The target is a toxin from Enterobacterales, or possibly one domain of it. Its binding site is made mostly of loops, with a few helical residues, and offers hydrophobic side chains, acidic groups and exposed backbone.

The target sequence is: MTMINTATPMTANARQALAEYQQLLTWLLGHCYGLELNDTPYHDDQAIAQQIEHGITVRETINELVEKFDLVRIERPGFSLMAQDPTLSGGDMLRARSALGLRSPVIRRLT

The starting design is a 74-residue minibinder: SLSLRERMAIGMLRRLKPFMKRMFEEGATFKEIDEVEEQIESLFDILGDKYPEEEREEHKEMIKKLREKARAKQ

The predicted pose of the binder on its target:
């Protein structure tokens, strides 16, 4: 009857991916736009899971919100809200991952 | 019962207060102040009576102080 009862249990890897996605969403929304996750549809884990299932990255998910709701960046140097592209760049993603300690080891094969 | 757009507008207004405090401390141009005011007024329009009057007054007072400081710098 409910879709939940027929869903395949999430693997440990899938749960970790969802948690990482949620961490990045939370940090980027707060840091760059001043929003809490609860201000967005992505307070719901199912909404996050759908993005992951469709191969939509955190960057793409947030940039969709930026476009739909006319979000502005509040963390950049200077105060020109209208002069700059409000979307996330690859650099923003790297800064977020660094701030959260979410980096892949670059020397994994040395041990 | 707030819509998604209204909830996001509240979040954006909440963040603009510390943004304006930085503008006051560091100094901002009239153009920058006009842009922030335009954003705030657009968010007020989305929220209508659903946004507390005290918070509206606080945002408007901050804009007034920013303009007074910018005017004194001319």
């Amino acid at each position: 009857m409910t879709m939940i009862n027929t869903a395949t249990p999430m693997t440990a890897n899938a749960r970790q991916a969802l948690a990482e996605y949620q961490q990045l969403l939370t940090w980027l929304l707060g840091h760059c736009y001043g929003l809490e996750l609860n201000d967005t549809p992505y307070h719901d884990d199912q909404a996050i899971a759908q993005q992951i299932e469709h191969g939509i990255t955190v960057r793409e998910t947030i940039n969709e919100l930026v476009e739909k709701f006319d979000l502005v960046r509040i963390e950049r140097p200077g105060f020109s809200l209208m002069a700059q592209d409000p979307t996330l760049s690859g650099g923003d993603m790297l800064r977020a991952r660094s701030a959260l300690g979410l980096r892949s080891p670059v020397i994994r094969r040395l041990t | 019962s707030l819509s998604l757009r209204e909830r996001m507008a509240i979040g954006m207004l909440r963040r603009l207060k510390p943004f304006m405090k930085r503008m006051f401390e560091e100094g901002a141009t009239f153009k920058e102040i006009d842009e922030v005011e335009e954003q705030i007024e657009s968010l007020f329009d989305i929220l209508g009576d659903k946004y507390p009057e005290e918070e509206r007054e606080e945002h408007k007072e901050m804009i007034k102080k920013l303009r007074e400081k910018a005017r004194a710098k001319q």

On the binder's first helix, Leu4, Arg5 and Met8 gather around target Phe69, Met12 meets target Leu71, and Phe19, Arg22, Met23 and Glu26 surround target Phe79. The second helix reaches target Val72, Phe79, Leu81 and Met82. All structures and binding effects here come from computation rather than measurement. Each edit is judged against the working design, the best so far.

What does Gln39Val do on the binder's second helix? It is predicted to be tolerated, with no gain. Glutamine rests against target Val72, whereas valine touches target Leu81 and Met82. One nonpolar contact surface seems to substitute for another, and the working design stays as it is.

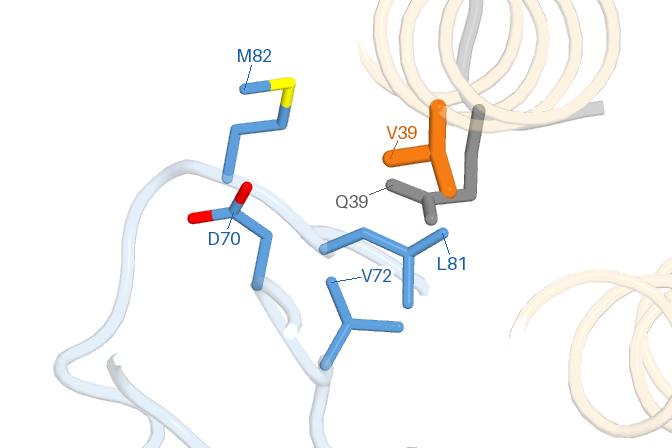
Gln39Val is shown with the old side chain in gray, the new one in orange, and target Asp70, Val72, Leu81 and Met82 in blue. Here and below, any dashes link polar atoms that lie close in one sampled model; the discussion ignores those that don't recur across predictions.

How does Met23Tyr fare on the first helix? The modelled interface deteriorates sharply. Methionine lies against target Phe79, but with tyrosine the binder cannot be placed reliably, so there are no new contacts to read. A rigid ring may fit poorly where a flexible chain sat. Met23 stays.

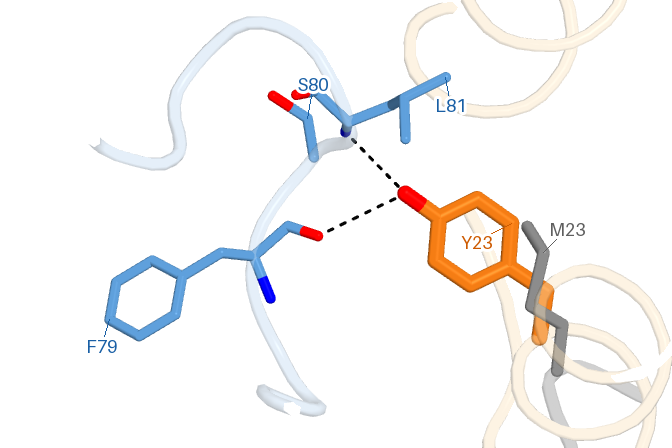
Met23Tyr appears beside target Phe79, Ser80 and Leu81.

What follows from Arg14Tyr? This edit is expected to hurt. Arginine, on the first helix, touches target Glu36 and forms a salt bridge with target Asp39, while tyrosine finds no lasting partner. Binder Arg15 gains a salt bridge to target Glu36 and a hydrogen bond to the target's Gly34 backbone, apparently too little to replace a positive charge at this acidic patch.

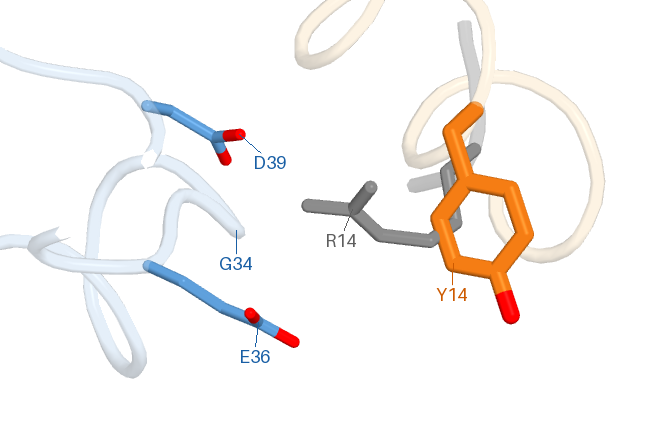
Arg14Tyr is drawn with target Gly34, Glu36 and Asp39.

How does the binder respond to Met23Glu? The edit is predicted to be severely damaging. Methionine's contact with target Phe79 gives way to a complex with no dependable arrangement. A charged carboxylate is plausibly a poor partner for that aromatic ring.

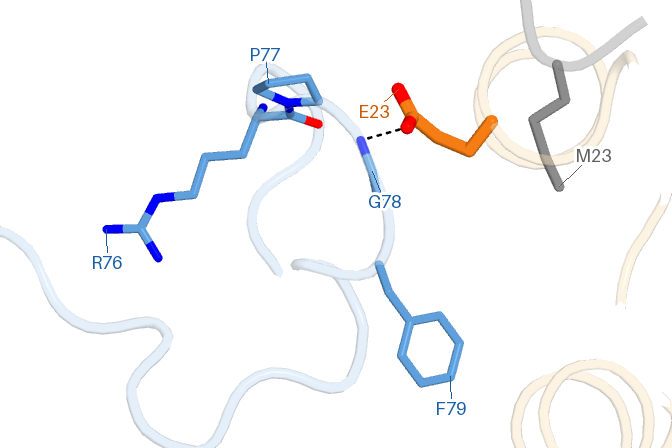
Met23Glu is shown near target Arg76, Pro77, Gly78 and Phe79.

What about Met23Ile? It is computed to be highly unfavorable, and the binder's placement is again uncertain. Isoleucine is hydrophobic and close to methionine in size, so those properties alone seem insufficient beside target Phe79. Together, the three replacements suggest a need for a flexible, unbranched, nonpolar chain.

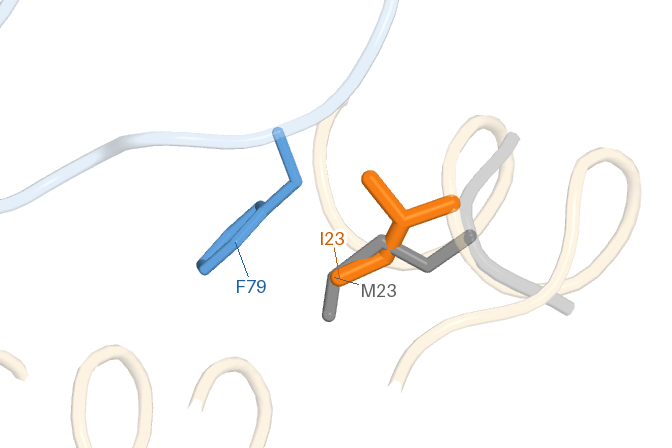
Met23Ile appears next to target Phe79.

What happens with Glu35Tyr on the second helix? It is predicted to impair binding greatly. Glutamate hydrogen-bonds to the backbone of target Leu81 and Met82 and leans on Met82, while the tyrosine design has no trustworthy bound structure. Added bulk, lost charge or both could be responsible.

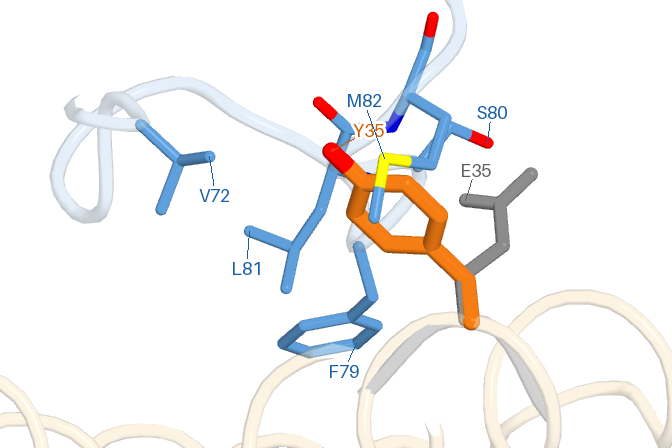
Glu35Tyr, laid onto the earlier design's pose, is shown with target Val72, Phe79, Ser80, Leu81 and Met82.

Where does Glu32Phe lead? The modelled interface deteriorates substantially. Glutamate, on the second helix, touches target Phe79, and phenylalanine extends that reach to target Ser80 and Leu81. Binder Glu35 also gains a hydrogen bond to target Ser80. However, binder Phe19, Arg22 and Met23 all lose target Phe79, suggesting that the new ring disrupts a more valuable arrangement than it creates.

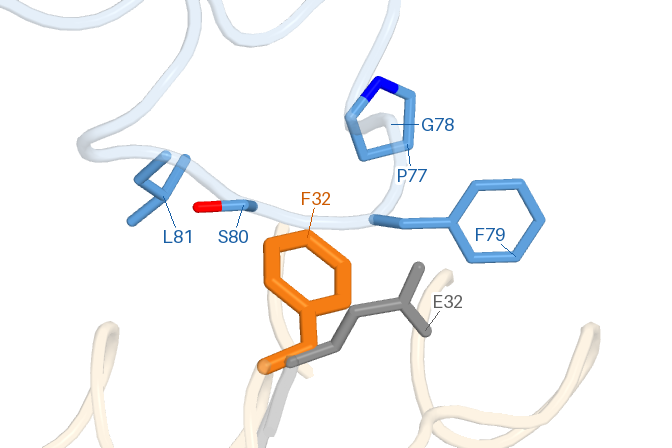
Glu32Phe is drawn alongside the target stretch from Pro77 to Leu81.

What is the effect of Gln39Lys? It is predicted to be advantageous. Lysine keeps glutamine's contact with target Val72, adds target Met82, and hydrogen-bonds to the backbone of target Asp70. Its long chain probably supplies packing while delivering an amine to a backbone carbonyl, a combination valine cannot offer. Lys39 enters the working design.

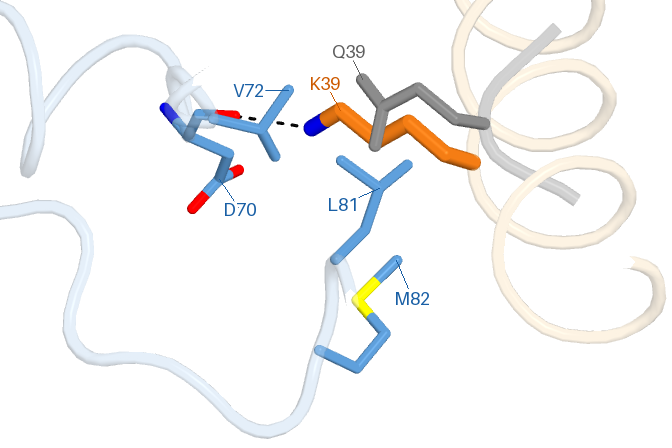
Gln39Lys appears among target Asp70, Val72, Leu81 and Met82.

How does Leu16Tyr compare with this working design? It is computed to be unfavorable. Leucine, on the first helix, only grazes target Leu81, while tyrosine settles against target Val72. Binder Lys39 loses both that valine and its bond to the target's Asp70 backbone, although binder Glu32 gains a hydrogen bond to target Ser80. The larger ring may be displacing the lysine, and Leu16 is retained.

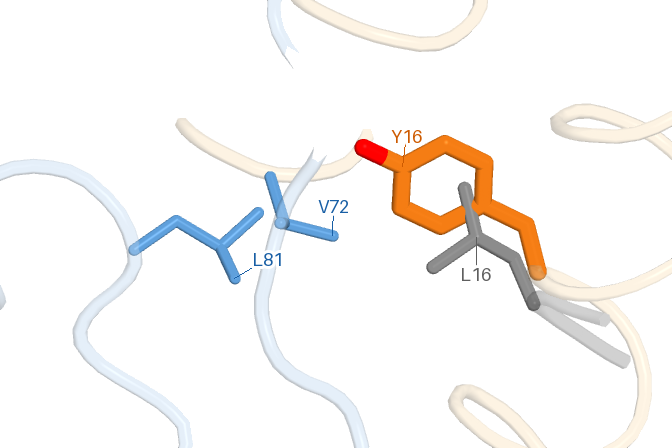
Leu16Tyr is shown with target Val72 and Leu81.

What comes of Glu35Ile? It is expected to hurt badly. Isoleucine makes no persistent target contact, giving up glutamate's hydrogen bonds to the backbone of target Leu81 and Met82. Neighboring binder Val36 also loses target Leu81. A branched, nonpolar side chain appears ill suited to facing this exposed backbone.

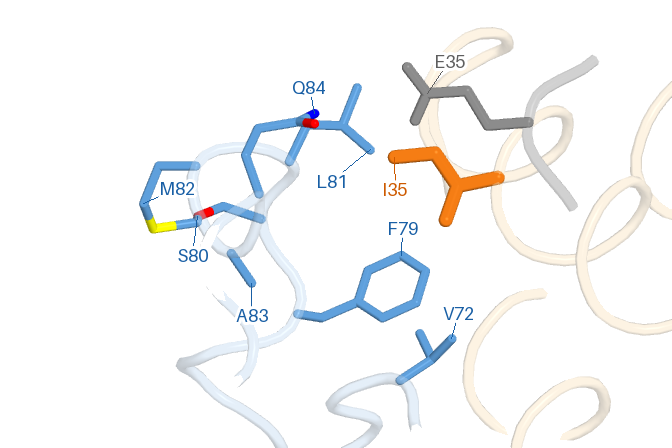
Glu35Ile is drawn with target Val72 and the stretch from Phe79 to Gln84.

What does Leu4Thr do near the start of the first helix? The modelled interface improves. Leucine and threonine both touch target Pro41 and Phe69, so the contacts do not explain the gain. They show only that a smaller, more polar residue can hold the same partners. Thr4 is carried forward with Lys39.

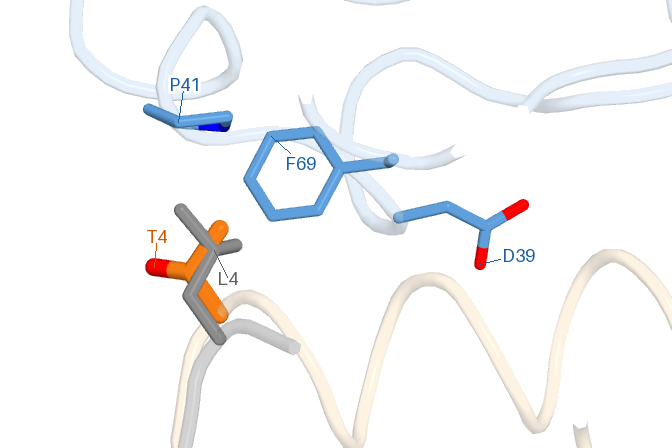
Leu4Thr appears beside target Asp39, Pro41 and Phe69.

How does Glu26His affect the first helix's contact with the target? Predicted binding is essentially unchanged. Both side chains lie against target Phe79, which suggests that this contact does not depend on a negative charge. The working design keeps Glu26.

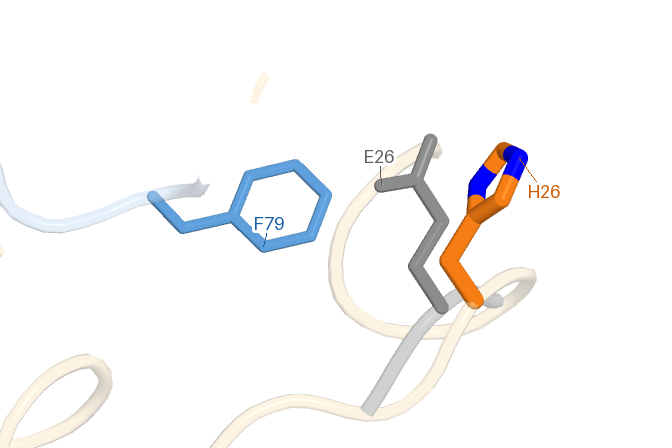
Glu26His is shown next to target Phe79.

What results from Met12Trp, midway along the first helix? It is predicted to be very damaging. Methionine touches target Leu71, while tryptophan spreads across target Leu35, Leu71, Val72 and Ile74, and binder Lys39 loses target Val72. The broader contact may reflect crowding by the bulky indole more than a good fit.

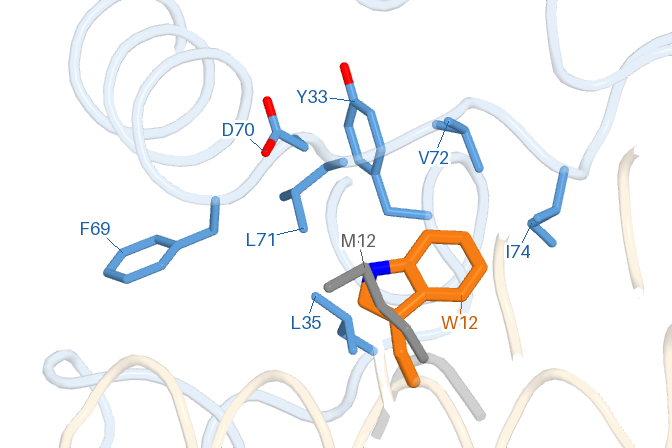
Met12Trp is drawn among target residues including Leu35, Leu71, Val72 and Ile74.

And what of Met12Arg? This design is computed to be strongly unfavorable. Arginine keeps the contact with target Leu71 and adds hydrogen bonds to the backbone of target Phe69 and Asp70. Those bonds may not repay the cost of drawing a large charged group out of water into nonpolar surroundings. Met12 remains.

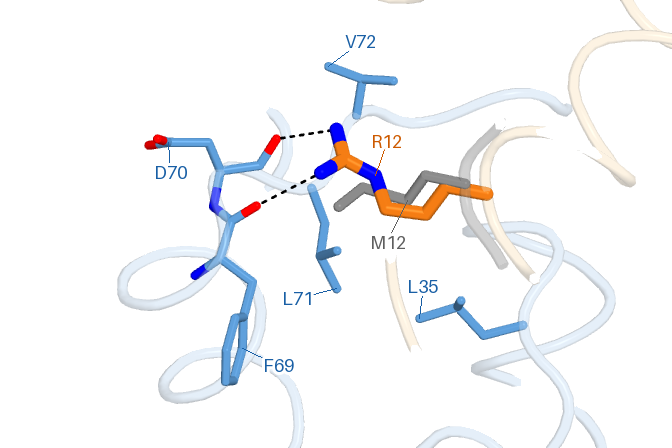
Met12Arg appears with target Leu35, Phe69, Asp70, Leu71 and Val72.

What difference does Glu35Asp make? It is predicted to be tolerated, leaving the working design in place. The shorter acid still touches target Met82 but loses the backbone hydrogen bonds. Meanwhile, binder Glu32 bonds to the backbone of target Phe79, and binder Lys39 picks up target Met82 in this comparison. Glutamate's bonds thus seem dispensable here, perhaps because these contacts compensate.

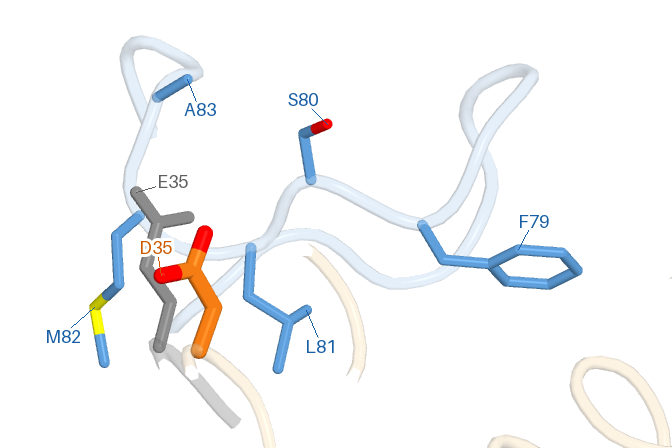
Glu35Asp is shown along the target stretch from Phe79 to Ala83.

How does Glu35Arg turn out? It is predicted to impair binding. Like aspartate, arginine keeps target Met82 and loses the backbone hydrogen bonds, so that loss alone cannot account for the result. Across the edits here, an acid seems preferred, plausibly because it suits the target's backbone amide groups. Glu35 stays.

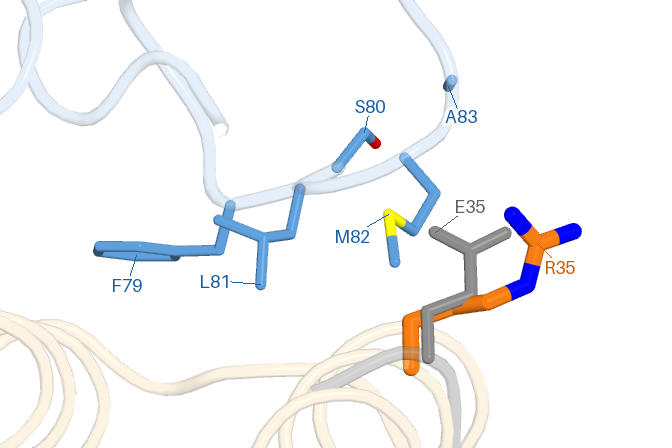
Glu35Arg is drawn with target Phe79, Ser80, Leu81, Met82 and Ala83.

What does Arg15Gly do on the first helix? It is expected to help. Arginine touches target Gly34 and hydrogen-bonds to its backbone, whereas glycine merely brushes target Gly34 and Ile74. Elsewhere, binder Arg14 gains a salt bridge with target Glu36, and target Ser80 gains a contact from binder Glu32 and a hydrogen bond from binder Glu35. Removing the long side chain may let both helices settle more comfortably. Gly15 is kept.

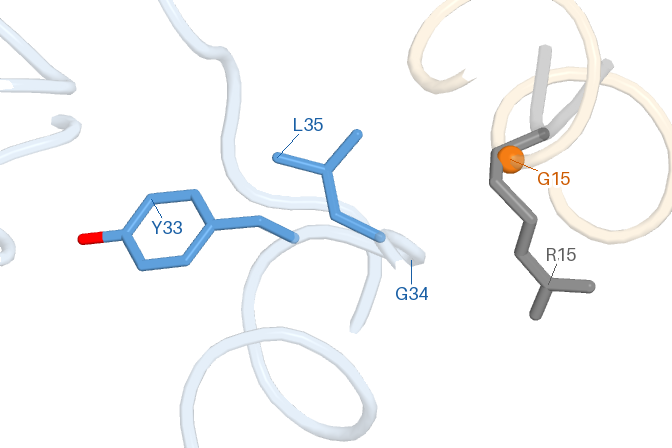
Arg15Gly appears beside target Tyr33, Gly34 and Leu35.

The best design overall is Leu4Thr + Arg15Gly + Gln39Lys. It is predicted to improve binding greatly over the start, and its interface is modelled with confidence.

Its sequence is: SLSTRERMAIGMLRGLKPFMKRMFEEGATFKEIDEVEEKIESLFDILGDKYPEEEREEHKEMIKKLREKARAKQ

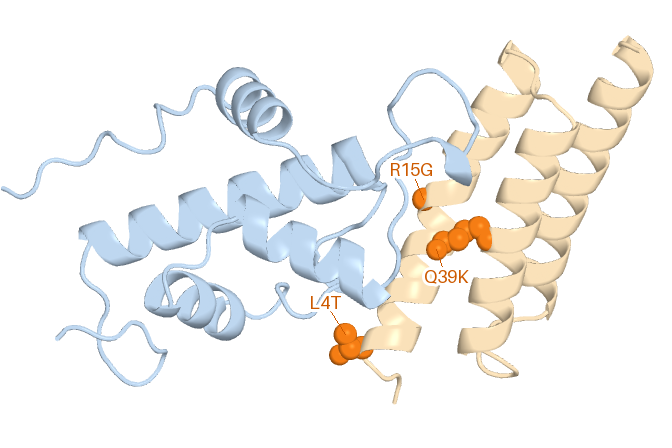
The whole final complex shows the target in pale blue, the binder in pale orange, and the side chains that differ from the start as orange spheres.

The predictions favor a binder that surrounds target Phe79 with its own Phe19, Arg22, Met23, Glu26 and Glu32, and covers target Phe69 and Leu71 with Thr4, Arg5, Met8 and Met12. Flexible, nonpolar methionine is strongly preferred over every replacement tried at binder positions 12 and 23, while position 26 also accepts histidine.

Around that packing, they favor arginine at binder position 14 for target Glu36 and Asp39, an acid at 35 beside target Leu81 and Met82, and lysine at 39 to reach the target's Asp70 backbone. Smaller residues do better at binder positions 4 and 15, namely threonine and glycine. The predictions argue against aromatic replacements at binder positions 12, 14, 16, 23, 32 and 35, arginine at 12 or 35, glutamate at 23, and isoleucine at 23 or 35. A side chain that touches more of the target is best avoided when it costs its neighbors their hold on target Phe79 or Val72.